Q: The target is a signal transduction histidine kinase dimerisation/phosphoacceptor domain-containing protein from an Omnitrophica bacterium.

Target sequence: MLENDKELTPEKAIDLVYEIAEDIHSLNQPLTTLFGQLDLLEFKTRGSEHTPQILKCLSAAERLTEILNKMAHKYPRKPSDR

Starting antibody Fv: VH: EVQLVQSGPELKKPGASVKVSCKASGYGLKSRLMNWVRQAPGQGLEWMGWIFMGIGATTYADDFKGRFVFSLDTSVSTAYLQISSLKAEDTAVYYCERFPGLMNWGQGTLVTVSS VL: DIQVTQSPSSLSASVGDRVTITCITSTDVGENLNWYQQKPGKVPKLLISGASNLVPGVPSRFSGSGSGTDFTLTISSLQPEDVATYYCLQQDLMLSTFGQGTKVEIK

The predicted pose of the binder on its target:
């Protein structure tokens, strides 16, 4: 749609914002899973030779969580009907 | 290794305020969510919302918007729950809980509100 | 706003019985559902993380299954020390919701 029409209308812009918000929220679930699995793995392997790499993965997951949280506040989802 | 230590029990009168603390120690706490959970006597667990330990961003469940305020002191890794204009129905145990991960829980803080 | 309906609210079973507790969410939550055990006067204890992952140290008679909206906690052979209230929790990086709880007793 946008690629075939060089003008971005207000209606198309609003729809795009809600699509972005939905994509941000769809990242919430896999990131939660990734973070949870890394924490369990760190617990199981604590003190092993693998700890430094697991800690780097956790640090990256923490940074992703910060970015996602900021994006979710910036692009609120469309309010649901009552 | 992760430990959440909460402040002691509180006895308050209606209309007063209370501030519950939850001090976090141990590994990997700076970029985690700290949840607050309420359990009234004989009742189930209620999620109240969270504070993001890194930047102090907050979210409140609908029933907890207003008189309930989460705050953070990063210099001592401590989260706070403040309840203003206390009512008898605020009598409950208040837990802090770290998420995501192993879901470490504080020991709970009993707040009793009675005349 | 995600609603979580846990059932039954209570049950009574004999030692050795298979016990099943269910949680149904109003929307698809993937595998982001945890199971907790709470004994009287104690803090809740995590049993199952991410729908099906048994937490280290939890007895293997506990198992979890499901994804999307339908989730089950199973105790394959109920023991006297399993008397507790069990909660499911849908939890992610945005919102969390507890089920109402299931009180498990021994006949």

All structures and binding effects here are computed predictions, not measurements.

With each chain numbered sequentially, H: and L: marking the heavy and light chains, and target residues unprefixed, what does tyrosine in place of L:Pro56 do?

A: Predicted affinity falls sharply. The proline, in CDR-L2, rests against Phe43 and Lys44, whereas the variant has no reliable pose. The larger ring may not fit there.

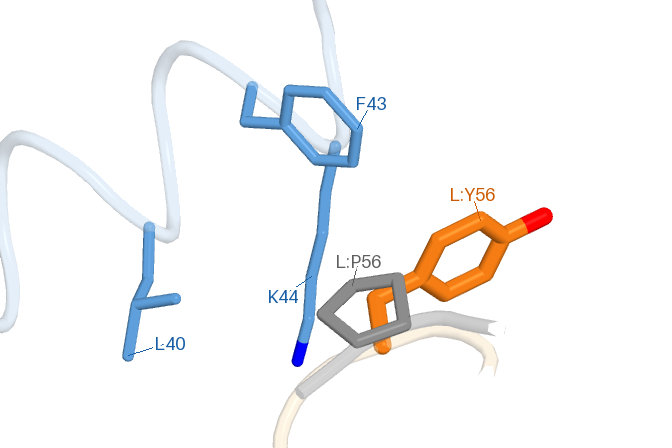
Tyrosine in place of L:Pro56, overlaid on the earlier pose near Leu40, Phe43 and Lys44, with the old side chain gray, the new orange and target residues blue. Here and below, any dashes link polar atoms that lie close in one sampled model; the text follows the consensus of the predictions, so the two can differ.

Q: And glycine in place of H:Arg32?

A: It ranks higher and becomes the best design so far. This CDR-H1 arginine lies against Phe35 and forms salt bridges with Asp39 and Glu62; glycine only grazes Glu62. However, H:Ser31 gains a hydrogen bond to Glu62, H:Ile55 reaches Lys70 and H:Phe99 meets Phe35, which may outweigh the losses.

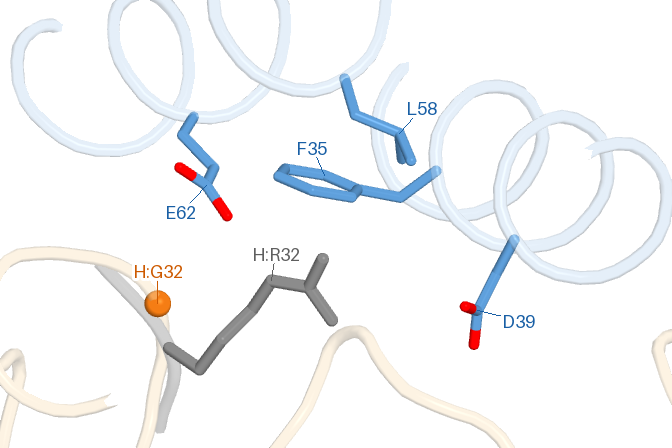
Glycine in place of H:Arg32, with Phe35, Asp39 and Glu62.

Q: What about tyrosine in place of H:Pro100?

A: Predicted binding is weaker. In CDR-H3, the proline nestles against Phe35, Asp39 and Leu58. Tyrosine keeps only Phe35 and the antibody binds in a different pose, suggesting that the compact ring fits better.

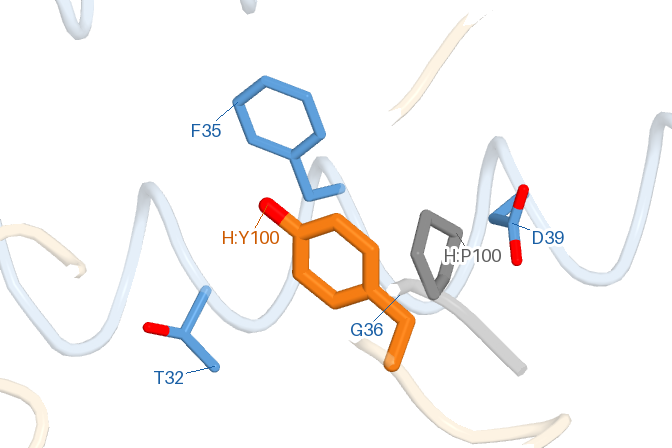
Tyrosine in place of H:Pro100 near Phe35 and Asp39, with the old binder overlaid on the new pose.

Q: How does tyrosine in place of L:Val29 fare?

A: It is predicted to be harmless, but is not kept. Valine in CDR-L1 hardly reaches Gln29, while tyrosine lies against it and adds a backbone hydrogen bond. Neighbouring L:Asp28 loses its own bond to Gln29, so gains and losses may cancel.

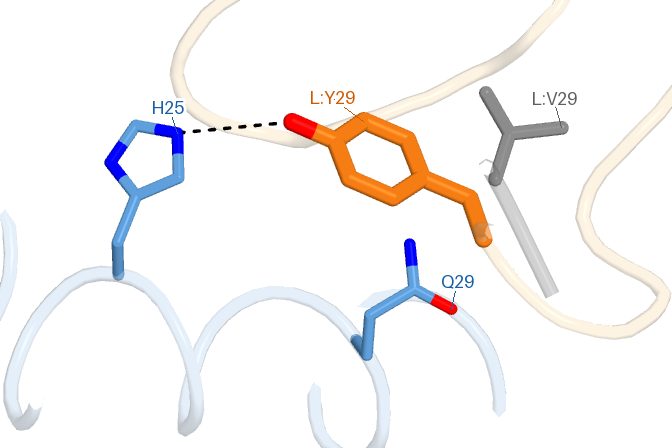
Tyrosine in place of L:Val29, with His25 and Gln29.

Q: And valine in place of L:Asp28?

A: Predicted affinity is about the same, and aspartate stays. Both residues bond to Gln29 through the backbone, which probably makes the side chain matter little.

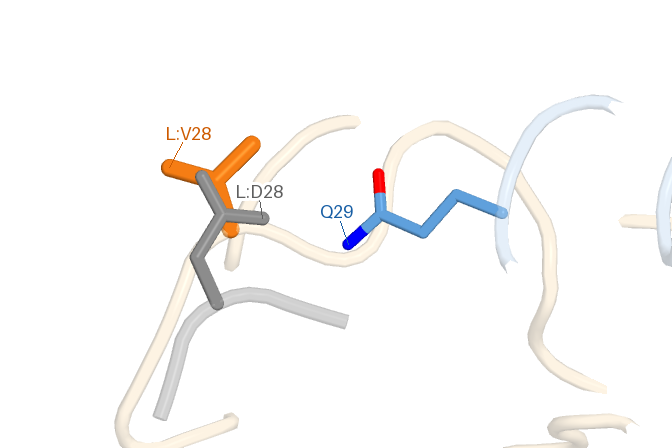
Valine in place of L:Asp28, beside Gln29.

Q: What happens with tyrosine in place of L:Asn32?

A: It is expected to reduce affinity. Tyrosine preserves this CDR-L1 residue's contact with Thr32 and its hydrogen bonds to Thr33 and the Gln29 backbone. Yet the pose shifts, perhaps to accommodate the ring, and the heavy chain trades contacts at Glu62, Glu66 and Lys70 for others at Phe35 and Arg46.

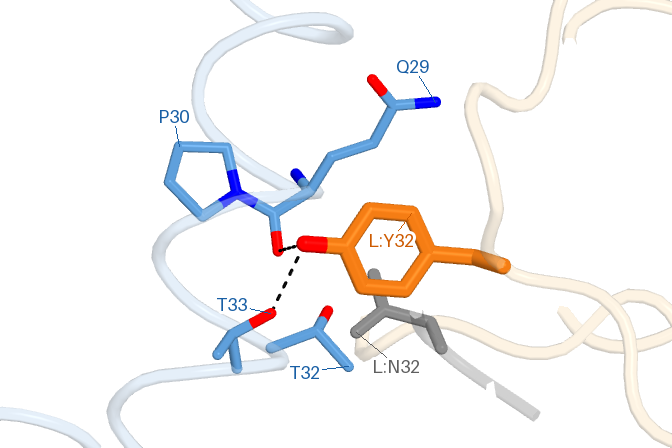
Tyrosine in place of L:Asn32, with Gln29, Thr32 and Thr33.

Q: What about aspartate in place of H:Phe52?

A: The variant ranks about level and is not adopted. The CDR-H2 phenylalanine leans on Thr65 and Glu66; aspartate instead hydrogen-bonds to Asn69. This polar stretch of helix seems to accept either kind of contact.

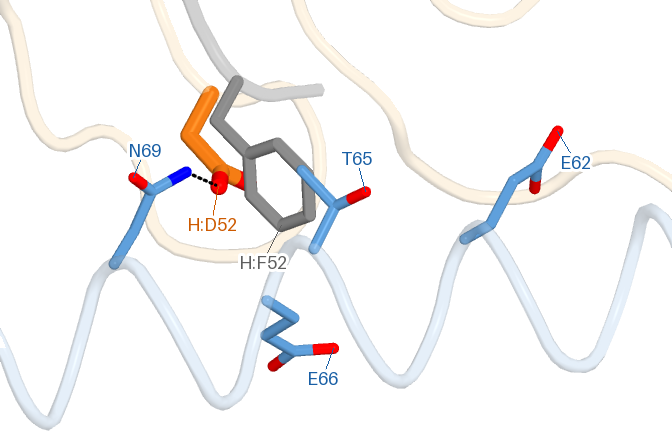
Aspartate in place of H:Phe52, with Thr65, Glu66 and Asn69.

Q: And leucine in place of H:Ala57?

A: Predicted affinity rises, making this the best design so far. Alanine in CDR-H2 only brushes His73, whereas leucine lies along Asn69, Lys70 and His73. Its longer side chain probably covers helix surface that a methyl group cannot reach. Meanwhile, the hydrogen bond to Glu62 passes from H:Ser31 to the H:Gly32 backbone.

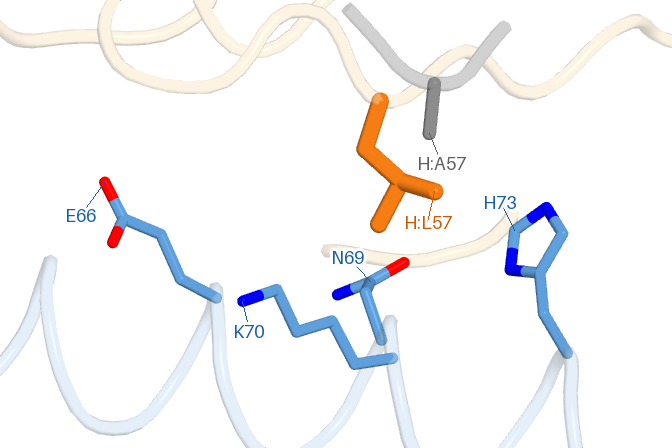
Leucine in place of H:Ala57, with Asn69, Lys70 and His73.

Q: What comes of threonine in place of H:Gly32 together with leucine in place of L:Asn32?

A: Predicted binding is much weaker. Threonine loses glycine's bond to Glu62 and finds no lasting contact. Leucine touches Gln29 and Thr32, but its nonpolar side chain cannot reproduce asparagine's hydrogen bonds. Either replacement, or both, could be responsible.

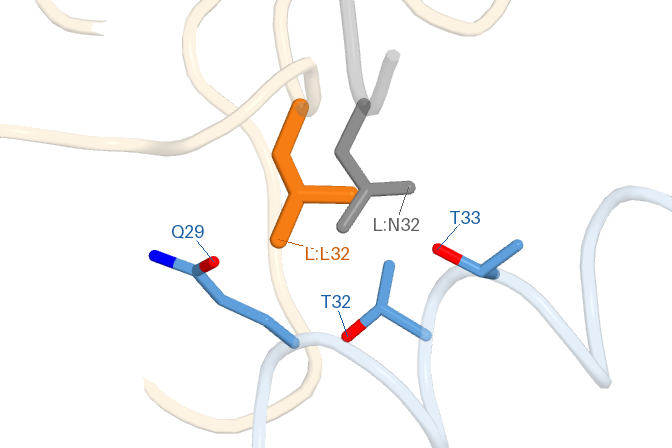
Leucine in place of L:Asn32, with Gln29, Thr32 and Thr33.

Q: And tyrosine in place of H:Gly32?

A: This ranks lower. The backbone bond to Glu62 disappears, and tyrosine merely skims that residue. CDR-H3 also loses contacts with Phe35 and Asp39, so the ring appears to add bulk with little in return.

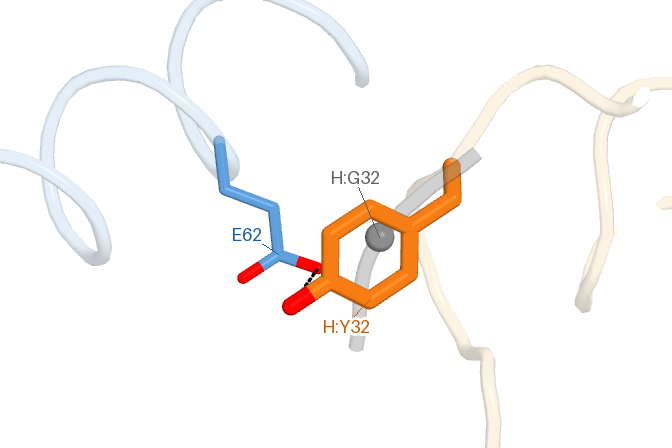
Tyrosine in place of H:Gly32, beside Glu62.

Q: How about arginine in place of H:Phe52?

A: Predicted affinity is essentially unchanged, so phenylalanine stays. Arginine retains the contacts with Thr65 and Glu66 and adds hydrogen bonds to Thr65, Asn69 and the Glu62 backbone. These richer contacts do not explain the flat result.

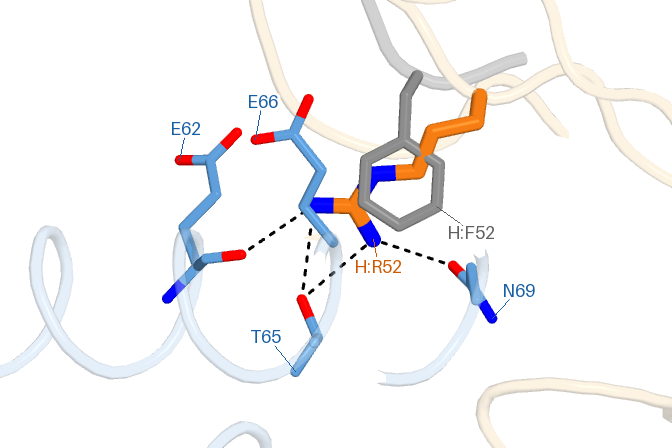
Arginine in place of H:Phe52, with Glu62, Thr65, Glu66 and Asn69.

Q: What does asparagine in place of L:Leu93 do?

A: It is predicted to be very harmful. This CDR-L3 leucine sits among Leu31, Thr32, Phe35 and Thr65, with its backbone bonded to Thr32 and Asn69. With asparagine, the antibody cannot be placed with confidence. A polar amide is probably a poor match for this largely hydrophobic patch.

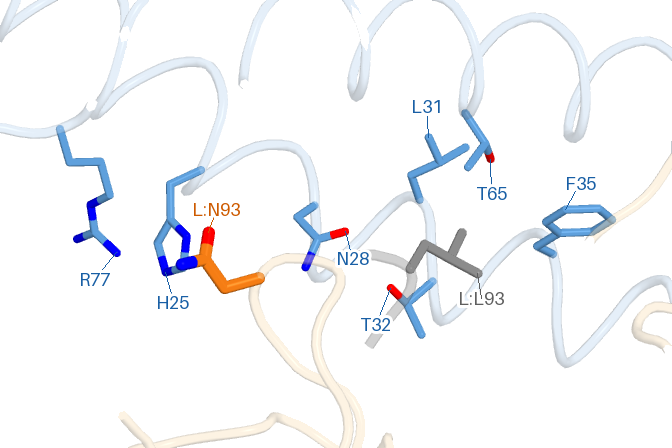
Asparagine in place of L:Leu93, overlaid on the earlier pose near Leu31, Thr32, Phe35 and Thr65.

Q: And alanine in place of L:Asp92?

A: Predicted affinity falls. The CDR-L3 aspartate hydrogen-bonds to Asn28, while alanine scarcely meets Asn28 or Thr32. New backbone bonds from L:Leu93 and L:Met94 to Asn28 apparently do not make up for the missing carboxylate.

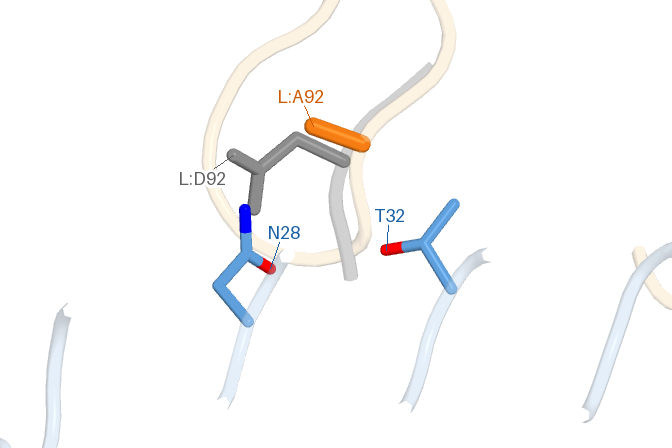
Alanine in place of L:Asp92, with Asn28 and Thr32.

Q: What about alanine in place of H:Pro100?

A: It ranks far lower. Proline's fit against Phe35, Asp39 and Leu58 gives way to an uncertain pose. Alanine offers less surface and frees the backbone, so proline may both fill this site and shape the loop.

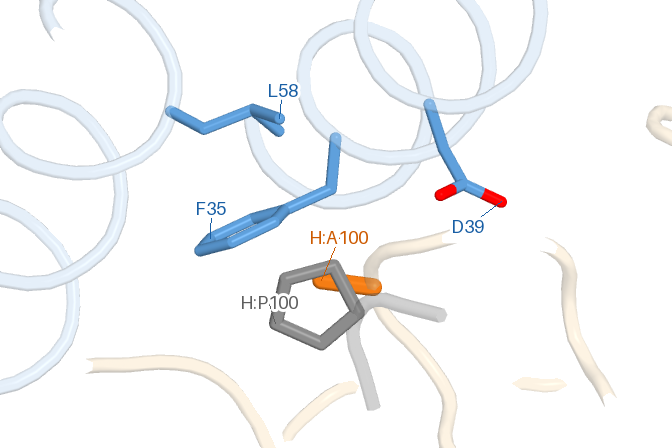
Alanine in place of H:Pro100, with Phe35, Asp39 and Leu58.

Q: How do arginine in place of H:Gly32 and leucine in place of H:Phe52 fare together?

A: The pair is expected to enhance affinity and gives the best design so far. Where glycine offers a backbone bond to Glu62, arginine restores salt bridges to the acidic Asp39 and Glu62 and lies against Phe35. Leucine keeps the Glu66 contact but not Thr65. Since glycine outranks arginine in the starting design, arginine's value may depend on its neighbours, but neither replacement can be credited alone.

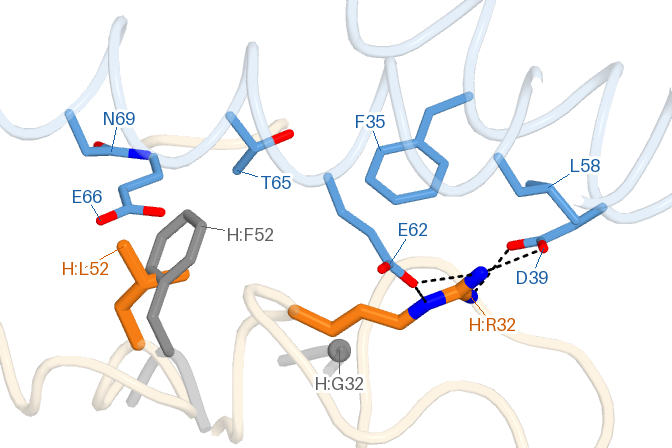
Arginine in place of H:Gly32 and leucine in place of H:Phe52, with Phe35, Asp39, Glu62 and Glu66.

Q: And glutamine in place of H:Thr58 with tyrosine in place of H:Pro100?

A: Predicted affinity falls steeply. In CDR-H2, glutamine loses threonine's backbone bond to His73. Tyrosine keeps Phe35, adds Gly36 and bonds to the Thr32 backbone, but H:Arg32 no longer rests against Phe35 and Glu62. Tyrosine alone ranks lower in an earlier design, so it plausibly contributes; glutamine's share is unknown.

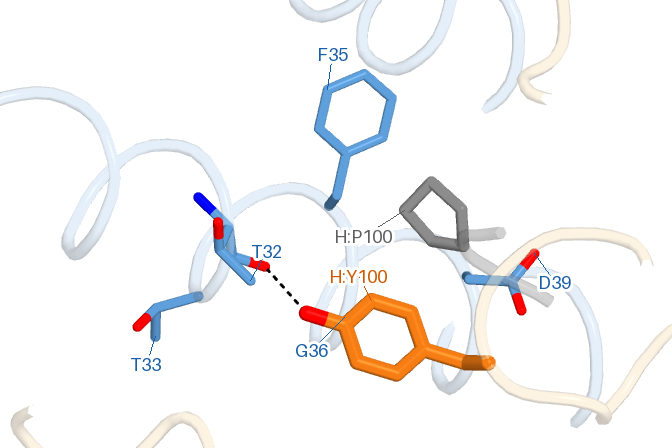
Tyrosine in place of H:Pro100 near Thr32, Phe35 and Gly36, with the old binder overlaid on the new pose.

Q: What about leucine in place of H:Phe99 with glutamate in place of L:Leu93?

A: Predicted binding is far weaker. The CDR-H3 phenylalanine touches Thr32, and L:Leu93 sits against Leu31, Thr32 and Thr65; the variant yields no dependable pose. Burying a charge beside Leu31 is likely costly, though losing the aromatic ring may also matter.

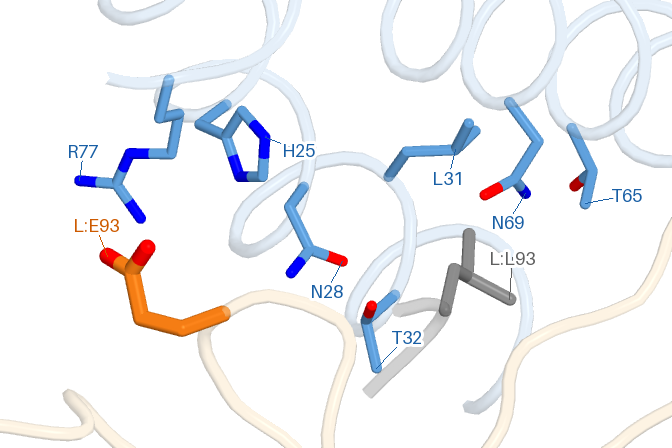
Glutamate in place of L:Leu93, overlaid on the earlier pose near Leu31, Thr32 and Thr65.

Q: Which design is best overall?

A: The one with leucine in place of both H:Phe52 and H:Ala57, and H:Arg32 restored. It ranks far higher than the start, with a confidently predicted interface.

Final sequence: VH: EVQLVQSGPELKKPGASVKVSCKASGYGLKSRLMNWVRQAPGQGLEWMGWILMGIGLTTYADDFKGRFVFSLDTSVSTAYLQISSLKAEDTAVYYCERFPGLMNWGQGTLVTVSS VL: DIQVTQSPSSLSASVGDRVTITCITSTDVGENLNWYQQKPGKVPKLLISGASNLVPGVPSRFSGSGSGTDFTLTISSLQPEDVATYYCLQQDLMLSTFGQGTKVEIK

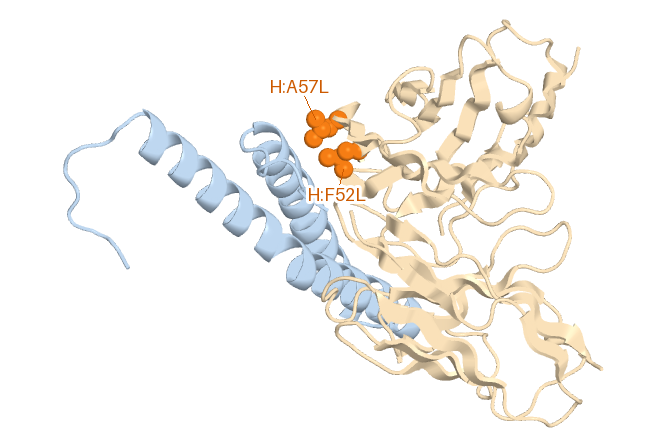
The whole final complex, with the target pale blue, the binder pale orange and side chains that differ from the start as orange spheres.

Q: What does this target want from a binder?

A: The predictions favor hydrophobic L:Leu93 against Leu31, Thr32 and Thr65, and compact rings at H:Pro100 on Phe35 and L:Pro56 on Phe43 and Lys44. Around these, they favor small hydrogen-bonding side chains, L:Asn32 for Thr33 and L:Asp92 for Asn28, and the nonpolar reach of H:Leu57 toward Asn69 and His73. H:Arg32, bridging Asp39 and Glu62, does well alongside H:Leu52.

Positions H:52, L:28 and L:29 appear tolerant. The predictions argue against polar or charged residues at L:93, replacing either proline, trimming L:Asp92 to alanine, and tyrosine at H:32 or L:32.